# Shaping a minibinder against a DUF1353 protein

The target is a DUF1353 domain-containing protein from the Halomonadaceae, and the sequence here may be just one domain of it. The site combines helical residues around F57 to G64, W108 to V112 and Q136 to H147 with loop residues including S65, P66, Y67 and E106.

Target sequence: MEYGEFVGEVVTTWLVERESRDRLMRLEADFIYRDPQGREWLAPKGRTVNGASIPSFLWGPVFGSPYLGNFRRASVVHDIAEEDRERSSRDVHRMFFYAMRCDDTEPWLAGVIYAAVRVFGEKWGTPQSVAMPPTQDNIAAFLEMVHSSEFTGKDALDDLDSLLEDFMGRRMER

The binder has 65 residues and meets the site with two helices.

Starting sequence: NKEIIKILKSEIKVLKDQIKKLEKEQYKVAEETGDTEEIQKLAKKIFQKFSIIVIILKYIKELEQ

A model of the two together, with the target as the first chain:
Amino acid sequence: MEYGEFVGEVVTTWLVERESRDRLMRLEADFIYRDPQGREWLAPKGRTVNGASIPSFLWGPVFGSPYLGNFRRASVVHDIAEEDRERSSRDVHRMFFYAMRCDDTEPWLAGVIYAAVRVFGEKWGTPQSVAMPPTQDNIAAFLEMVHSSEFTGKDALDDLDSLLEDFMGRRMER
Amino acid sequence: NKEIIKILKSEIKVLKDQIKKLEKEQYKVAEETGDTEEIQKLAKKIFQKFSIIVIILKYIKELEQ
């Protein structure tokens, strides 16, 4: 299983939130992703998810909410893992890439979404590093990078990580 | 720089209109077939045009000071 497998179904009840812009969903059954390394990523019954694991600039008119459904299962396990922080941010974000590919998210789109959480997301459980602030200039540079031949020509996570580490290093030093 | 900024803003308007057309097509594909490969193909086109808009907006900001 090249990209692992999902076990169970995502069964949710929509919850009304008094003051939230994000929809809150409660899981009505256990849901599991098994990654290619054999690790299990559990989203247990009764937990809530809000779909906020992806940086907001990707949720604008480009992706459109109704048409992002083929990585929704990946987003459920990623939201839970990011909230729980039982594994490092590096492991959590790499799991997200494999989970998206497991559900047939297109390779470049999966790479873009992964790169966004890797670059702009919080860091924990690894040597000290700082998330890149999502300023207009940093988002523009990120967009130039994900469209570059260096990025679009890579599909191995170790190669993507090397490129992203170089990108972040150059931007944080300027 | 005023004439260059005017041209760049016109390009943004064209790109925004193209995105709207692609979004309508994406809704239609989702409703009629649910073809996830075609939906993702359209998403890539939308993302490419969005990216160009963001980059143009940065250049306009630099030209304005």

Every structure and outcome here is a model prediction, untested by experiment. Each step alters the parent sequence, meaning the best design so far.

## The second helix and its neighbors

Step 1 is K61R, at a binder lysine that only grazes target Q136. The variant shows essentially unchanged predicted binding. The arginine hydrogen-bonds to Q136 and forms a salt bridge with target D137, but such pairings at an edge may merely replace interactions with water. The lysine stays.

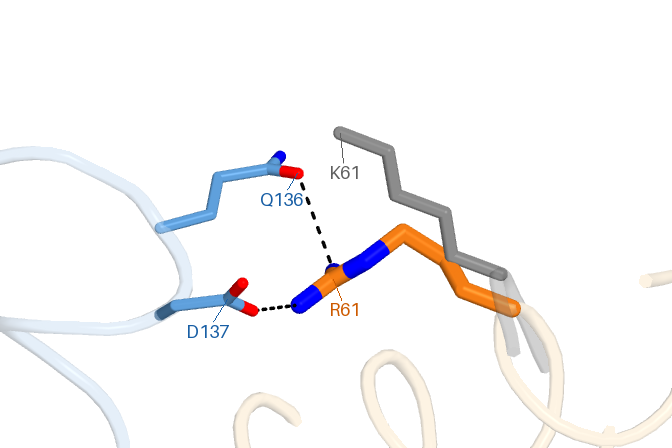
K61R beside target Q136 and D137, with the old side chain gray, the new one orange and target residues blue. In every panel, a dashed line is a polar contact in that particular model; the text goes by what most predictions agree on, which may be fewer bonds.

Step 2 is Q26E/A30I/Q40Y. Binder Q26 brushes target Y67, A30 has no stable partner, and Q40 hydrogen-bonds to the backbone of target D104 and E106. The short version: likely much worse binding. No reliable pose emerges, so the responsible change is unclear, and all three are dropped.

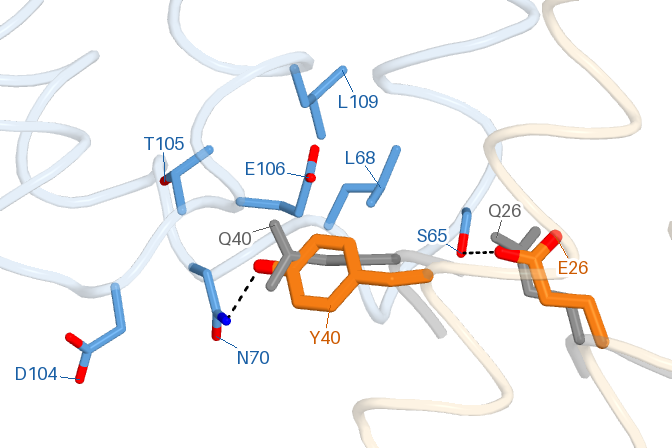
Q40Y and Q26E near target S65, D104, T105 and E106.

Step 3 is F50E/S51L/K58V. Binder F50 rests on target V62, S51 lies against L143 and hydrogen-bonds to H147, and K58 meets D137 and A140. As a result of these changes, much predicted affinity is lost. Again the binder cannot be placed with confidence. A charge on a greasy surface and the loss of serine's hydroxyl are both plausible causes.

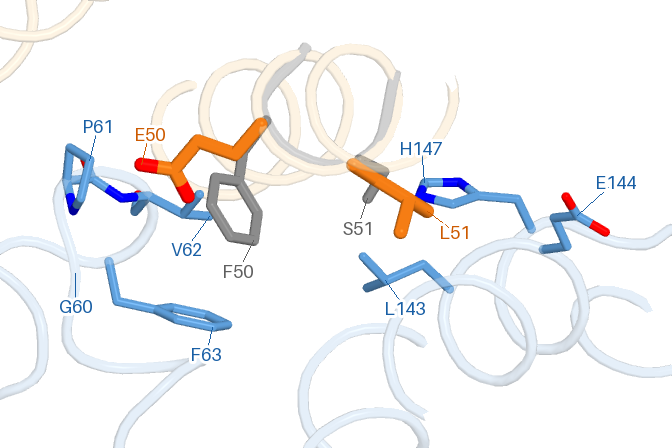
S51L and F50E, overlaid on the parent's pose, near target V62, L143 and H147.

Step 4 is F47M. This binder phenylalanine touches target L58, V62, F63, W108, V112, L143, V146 and H147. The binder with F47M is predicted to underperform the parent sequence. Methionine keeps only L58, W108 and L143, suggesting that a slim, flexible chain cannot fill this hydrophobic pocket as a flat ring does.

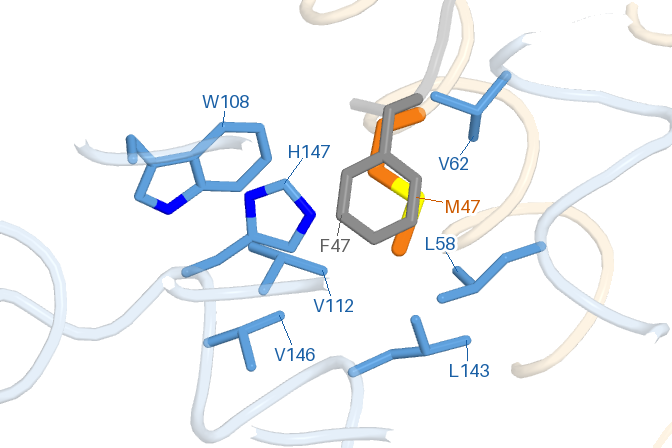
F47M among target L58, W108, V112, L143 and V146.

Step 5 is S51R, replacing the binder serine that sits against target L143 and H147. With S51R installed, the design is expected to be an inferior binder. Arginine touches both residues but loses the hydrogen bond to H147, and the binder's contacts with target P66 and Y67 slip. The spot probably suits a small polar side chain.

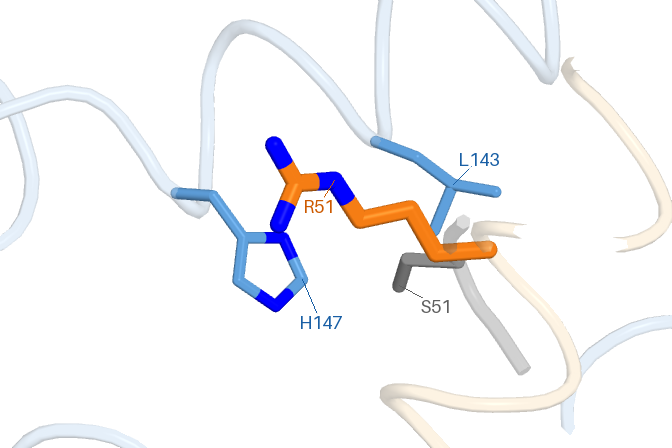
S51R beside target L143 and H147.

Step 6 is Y27F/Q40M/F50V. Binder Y27 leans on target P66, Q40 bonds to the backbone at D104 and E106, and F50 covers V62. The variant shows poorer predicted binding. F27 merely skims Y67, M40 touches E106 and L109 without the hydrogen bonds, and V50 finds no lasting partner. Any of these losses could matter, and the starting sequence remains the parent.

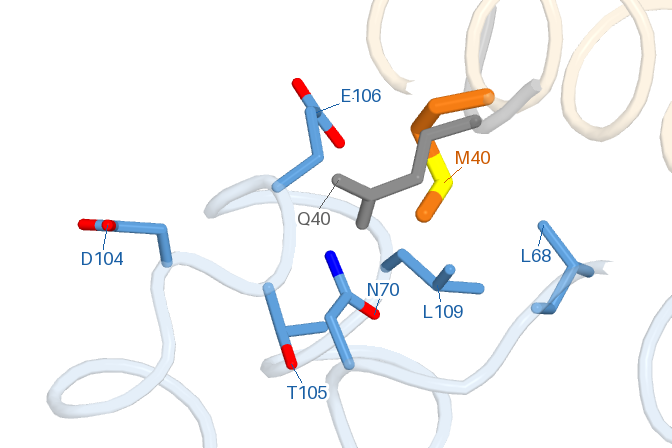
Q40M near target D104, E106 and L109.

## The first helix, facing G60 and P61

Step 7 is E23R, at a binder glutamate that barely reaches target P61. The short version: likely better binding. The arginine only brushes G60, P61 and S65, and binder K44 loses its salt bridge to target E106, so these contacts do not explain the gain. A long, positive side chain may suit the backbone carbonyls nearby. E23R is carried forward.

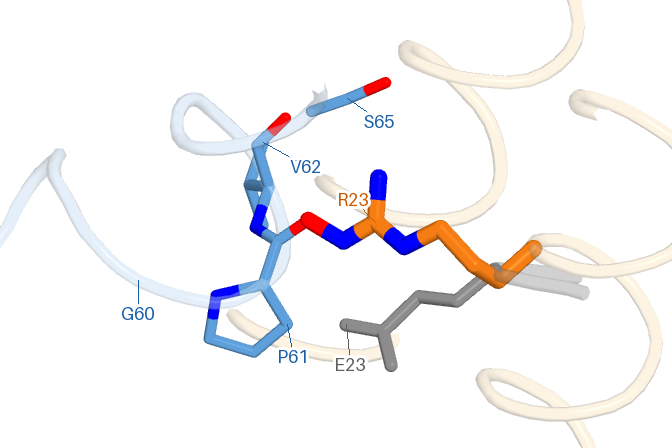
E23R near target G60, P61 and S65.

Step 8 is I19Y, at a binder isoleucine with no consistent target contact. As a result of I19Y, predicted affinity is gained. The tyrosine lightly touches G60 and P61, while binder F50 now reaches target L143. The larger ring may help seat the helices, though the direct evidence is thin. I19Y joins the parent sequence.

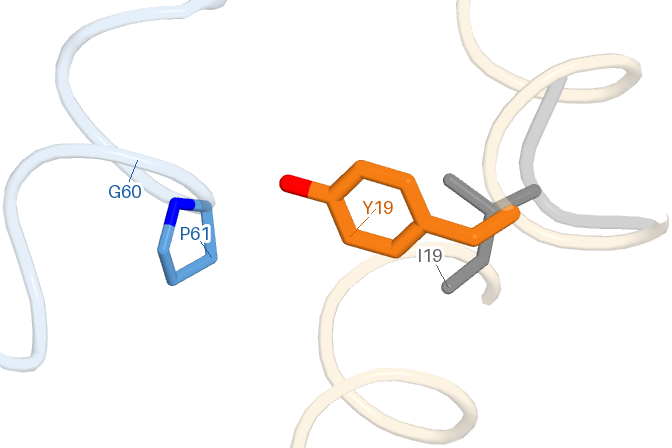
I19Y near target G60 and P61.

## From Q136 back to E106

Step 9 is A43G/L57Q/K58T. Binder A43 grazes target W108, L57 has a backbone hydrogen bond with Q136, and K58 lies on D137 and A140. The binder with these changes is predicted to outbind the parent sequence. T58 keeps the lysine's partners and adds a hydrogen bond to Q136, while G43 and Q57 make only glancing contact. Binder T36 also settles on target Y67. Threonine's short, polar side chain is an appealing explanation, but its effect is not isolated. All three changes are kept.

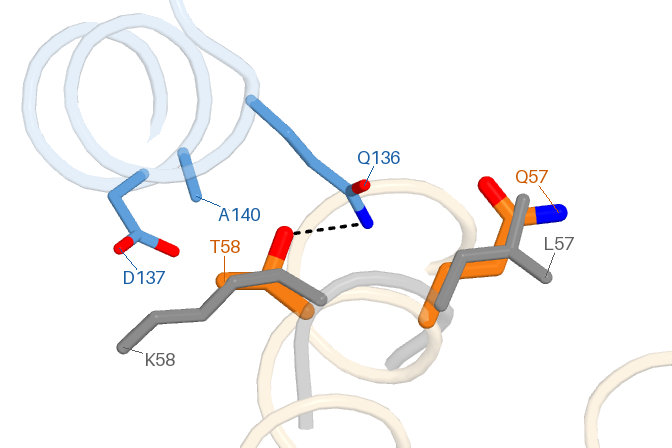
K58T and L57Q beside target Q136, D137 and A140.

Step 10 is Q40L/K44I/Q48E, at binder residues resting on target E106, W108 and H147, respectively. With these installed, the design is expected to be a weaker binder. I44 still meets W108, but L40 and E48 hardly reach their partners, and binder F47 loses target V146. Trading a lysine for isoleucine and adding a glutamate also makes the binder more negative, which may be unhelpful near E106. The set is discarded.

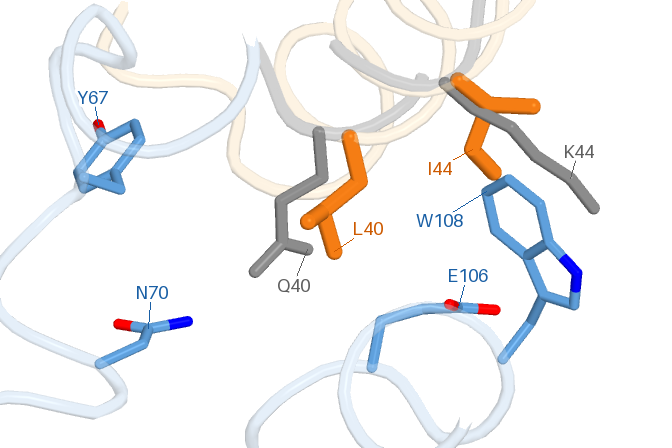
Q40L and K44I near target Y67, E106 and W108.

## Around the target's S65 and P66

Step 11 is Y27M/K61E/E62D. Binder Y27 now hydrogen-bonds to the backbone of target G64 and sits against P66, K61 grazes Q136, and E62 lies near the similarly charged D137. The variant shows far poorer predicted binding. M27 has no stable contact, and E61 adds another acid near where D62 still faces D137. Lost packing and repulsion could both contribute.

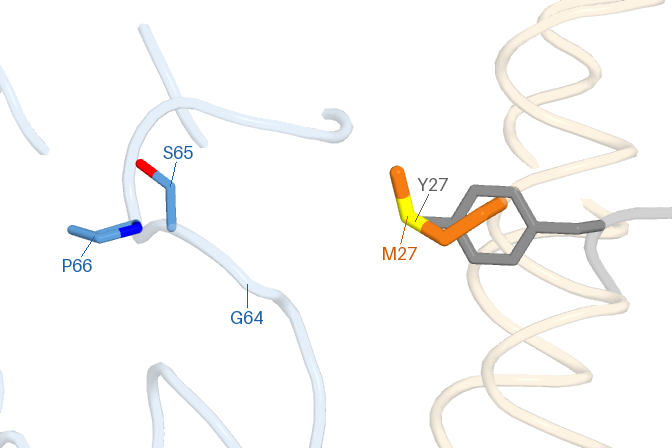
Y27M near target G64, S65 and P66.

Step 12 is Y27R, changing that same binder tyrosine at target G64 and P66 on its own. The short version: likely worse binding. Arginine finds no steady partner, and binder Q26 and A30 lose their hold on the loop. Phenylalanine, methionine and arginine all miss P66, which suggests that tyrosine's ring and hydroxyl work together here.

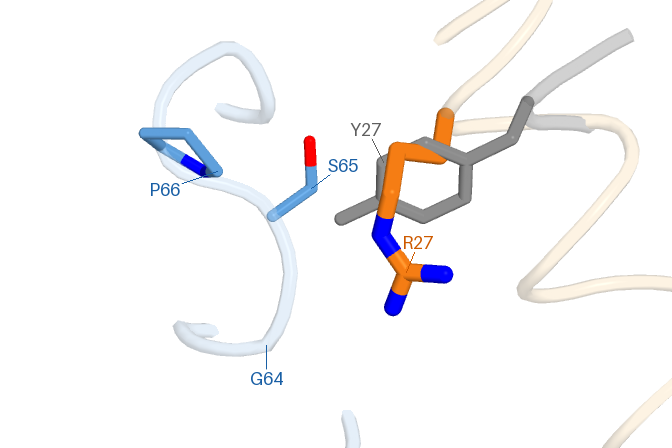
Y27R near target G64, S65 and P66.

Step 13 is Q26K, at a binder glutamine lying across target S65 and P66. As a result of Q26K, predicted affinity is lost. The lysine leaves the loop and only skims V62. Two hydrogen bonds to target backbone also vanish, from binder R23 to G60 and from Y27 to G64. Glutamine may help keep these neighbors aligned, so it stays.

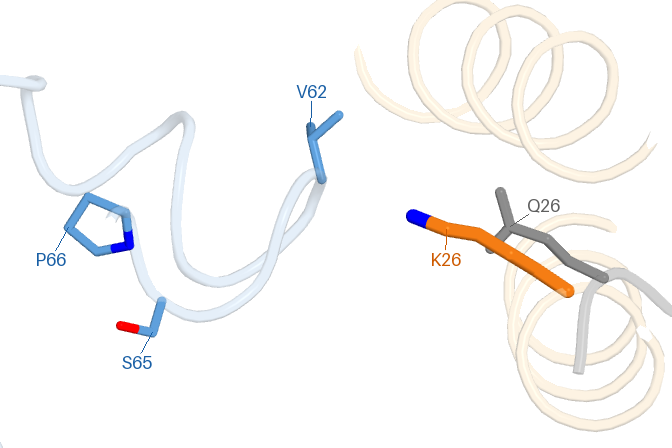
Q26K near target V62, S65 and P66.

## The central pocket and its flanks

Step 14 is I46L/F47Y/F50H. Binder I46 brushes target P61, F47 fills the pocket by W108 and V112, and F50 spans F57, P61 and L143. The binder with these changes is predicted to fall far short of the parent sequence. There is no dependable pose to inspect, but burying two more polar rings in hydrophobic surroundings is a plausible cost.

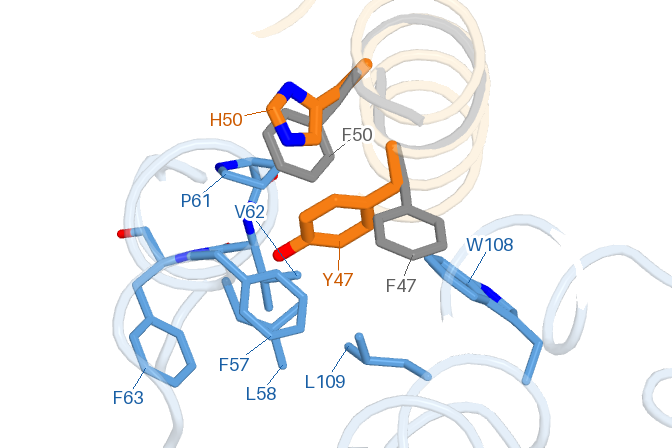
F47Y and F50H, overlaid on the parent's pose, near target F57, P61 and W108.

Step 15 is Q26H/Q40E/I55R. Binder Q26 touches target S65 and P66, Q40 touches E106, and I55 covers A140, L143 and E144. With these installed, the design is expected to be a much poorer binder. H26 keeps only P66, E40 puts negative charge beside E106, and R55 swaps its packing for a salt bridge with E144. The new charge pairing apparently cannot offset the combined losses.

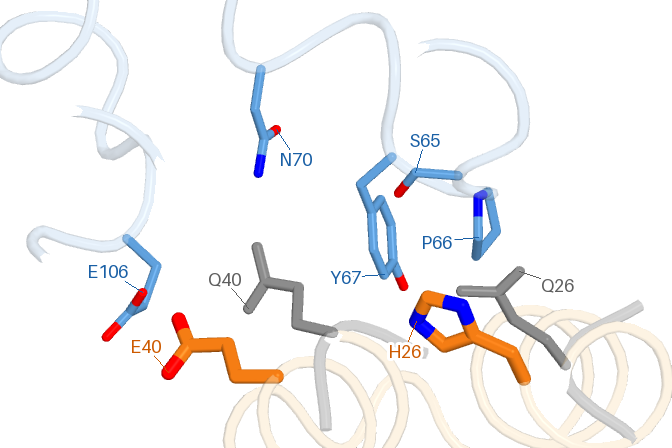
Q40E and Q26H near target S65, P66 and E106.

Step 16 is Q26E/Q48H/F50Q. Binder Q26 lies on target S65 and P66, Q48 on H147, and F50 on F57, P61 and L143. The variant shows far poorer predicted binding. E26 adds a hydrogen bond to S65 and H48 still meets H147, but Q50 retains only P61. The missing ring is the likeliest cause, since every variant replacing F50 fares worse, although none changes it alone.

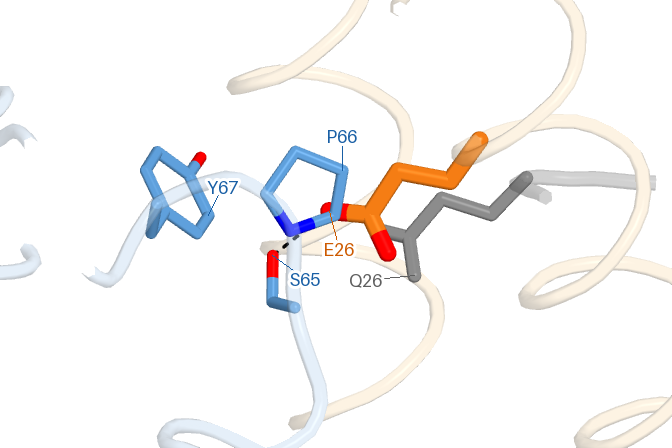
Q26E beside target S65, P66 and Y67.

## The whole interface

The best design comes from step 9 and carries I19Y/E23R/A43G/L57Q/K58T. It is predicted to bind far better than the starting design, with a confidently modelled interface.

Final sequence: NKEIIKILKSEIKVLKDQYKKLRKEQYKVAEETGDTEEIQKLGKKIFQKFSIIVIIQTYIKELEQ

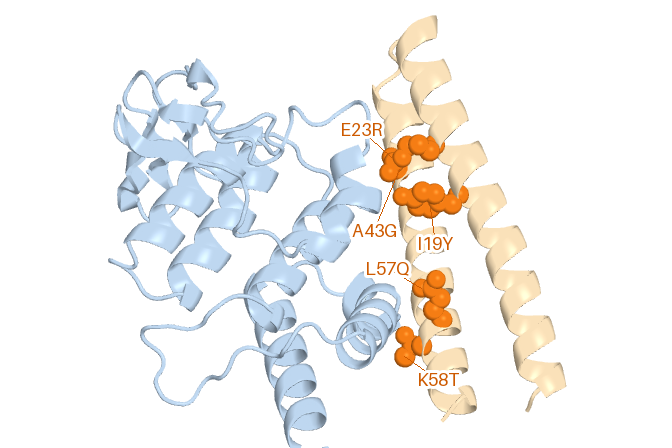
The final complex, with the target pale blue, the binder pale orange and side chains that differ from the start as orange spheres.

The predictions favor a hydrophobic center on the binder's second helix. F47 fills the pocket of target W108, V112, L143 and V146, supported by F50 against F57 and P61 and by V54 and I55 against A140 and L143. Small hydroxyl-bearing residues fit alongside, with binder S51 bonding to target H147 and T58 to Q136.

On the first helix, they favor tyrosine at 19, arginine at 23 reaching the backbone of target G60 and P61, and Q26 and Y27 lying on the loop at P66. Glutamine remains the best-supported choice at binder position 40.

They argue against smaller or more polar residues at binder positions 47 and 50, bulk at 51, replacing Y27 and, more tentatively, extra acids near target E106 or D137. A new salt bridge at the rim is no guarantee of better predicted binding.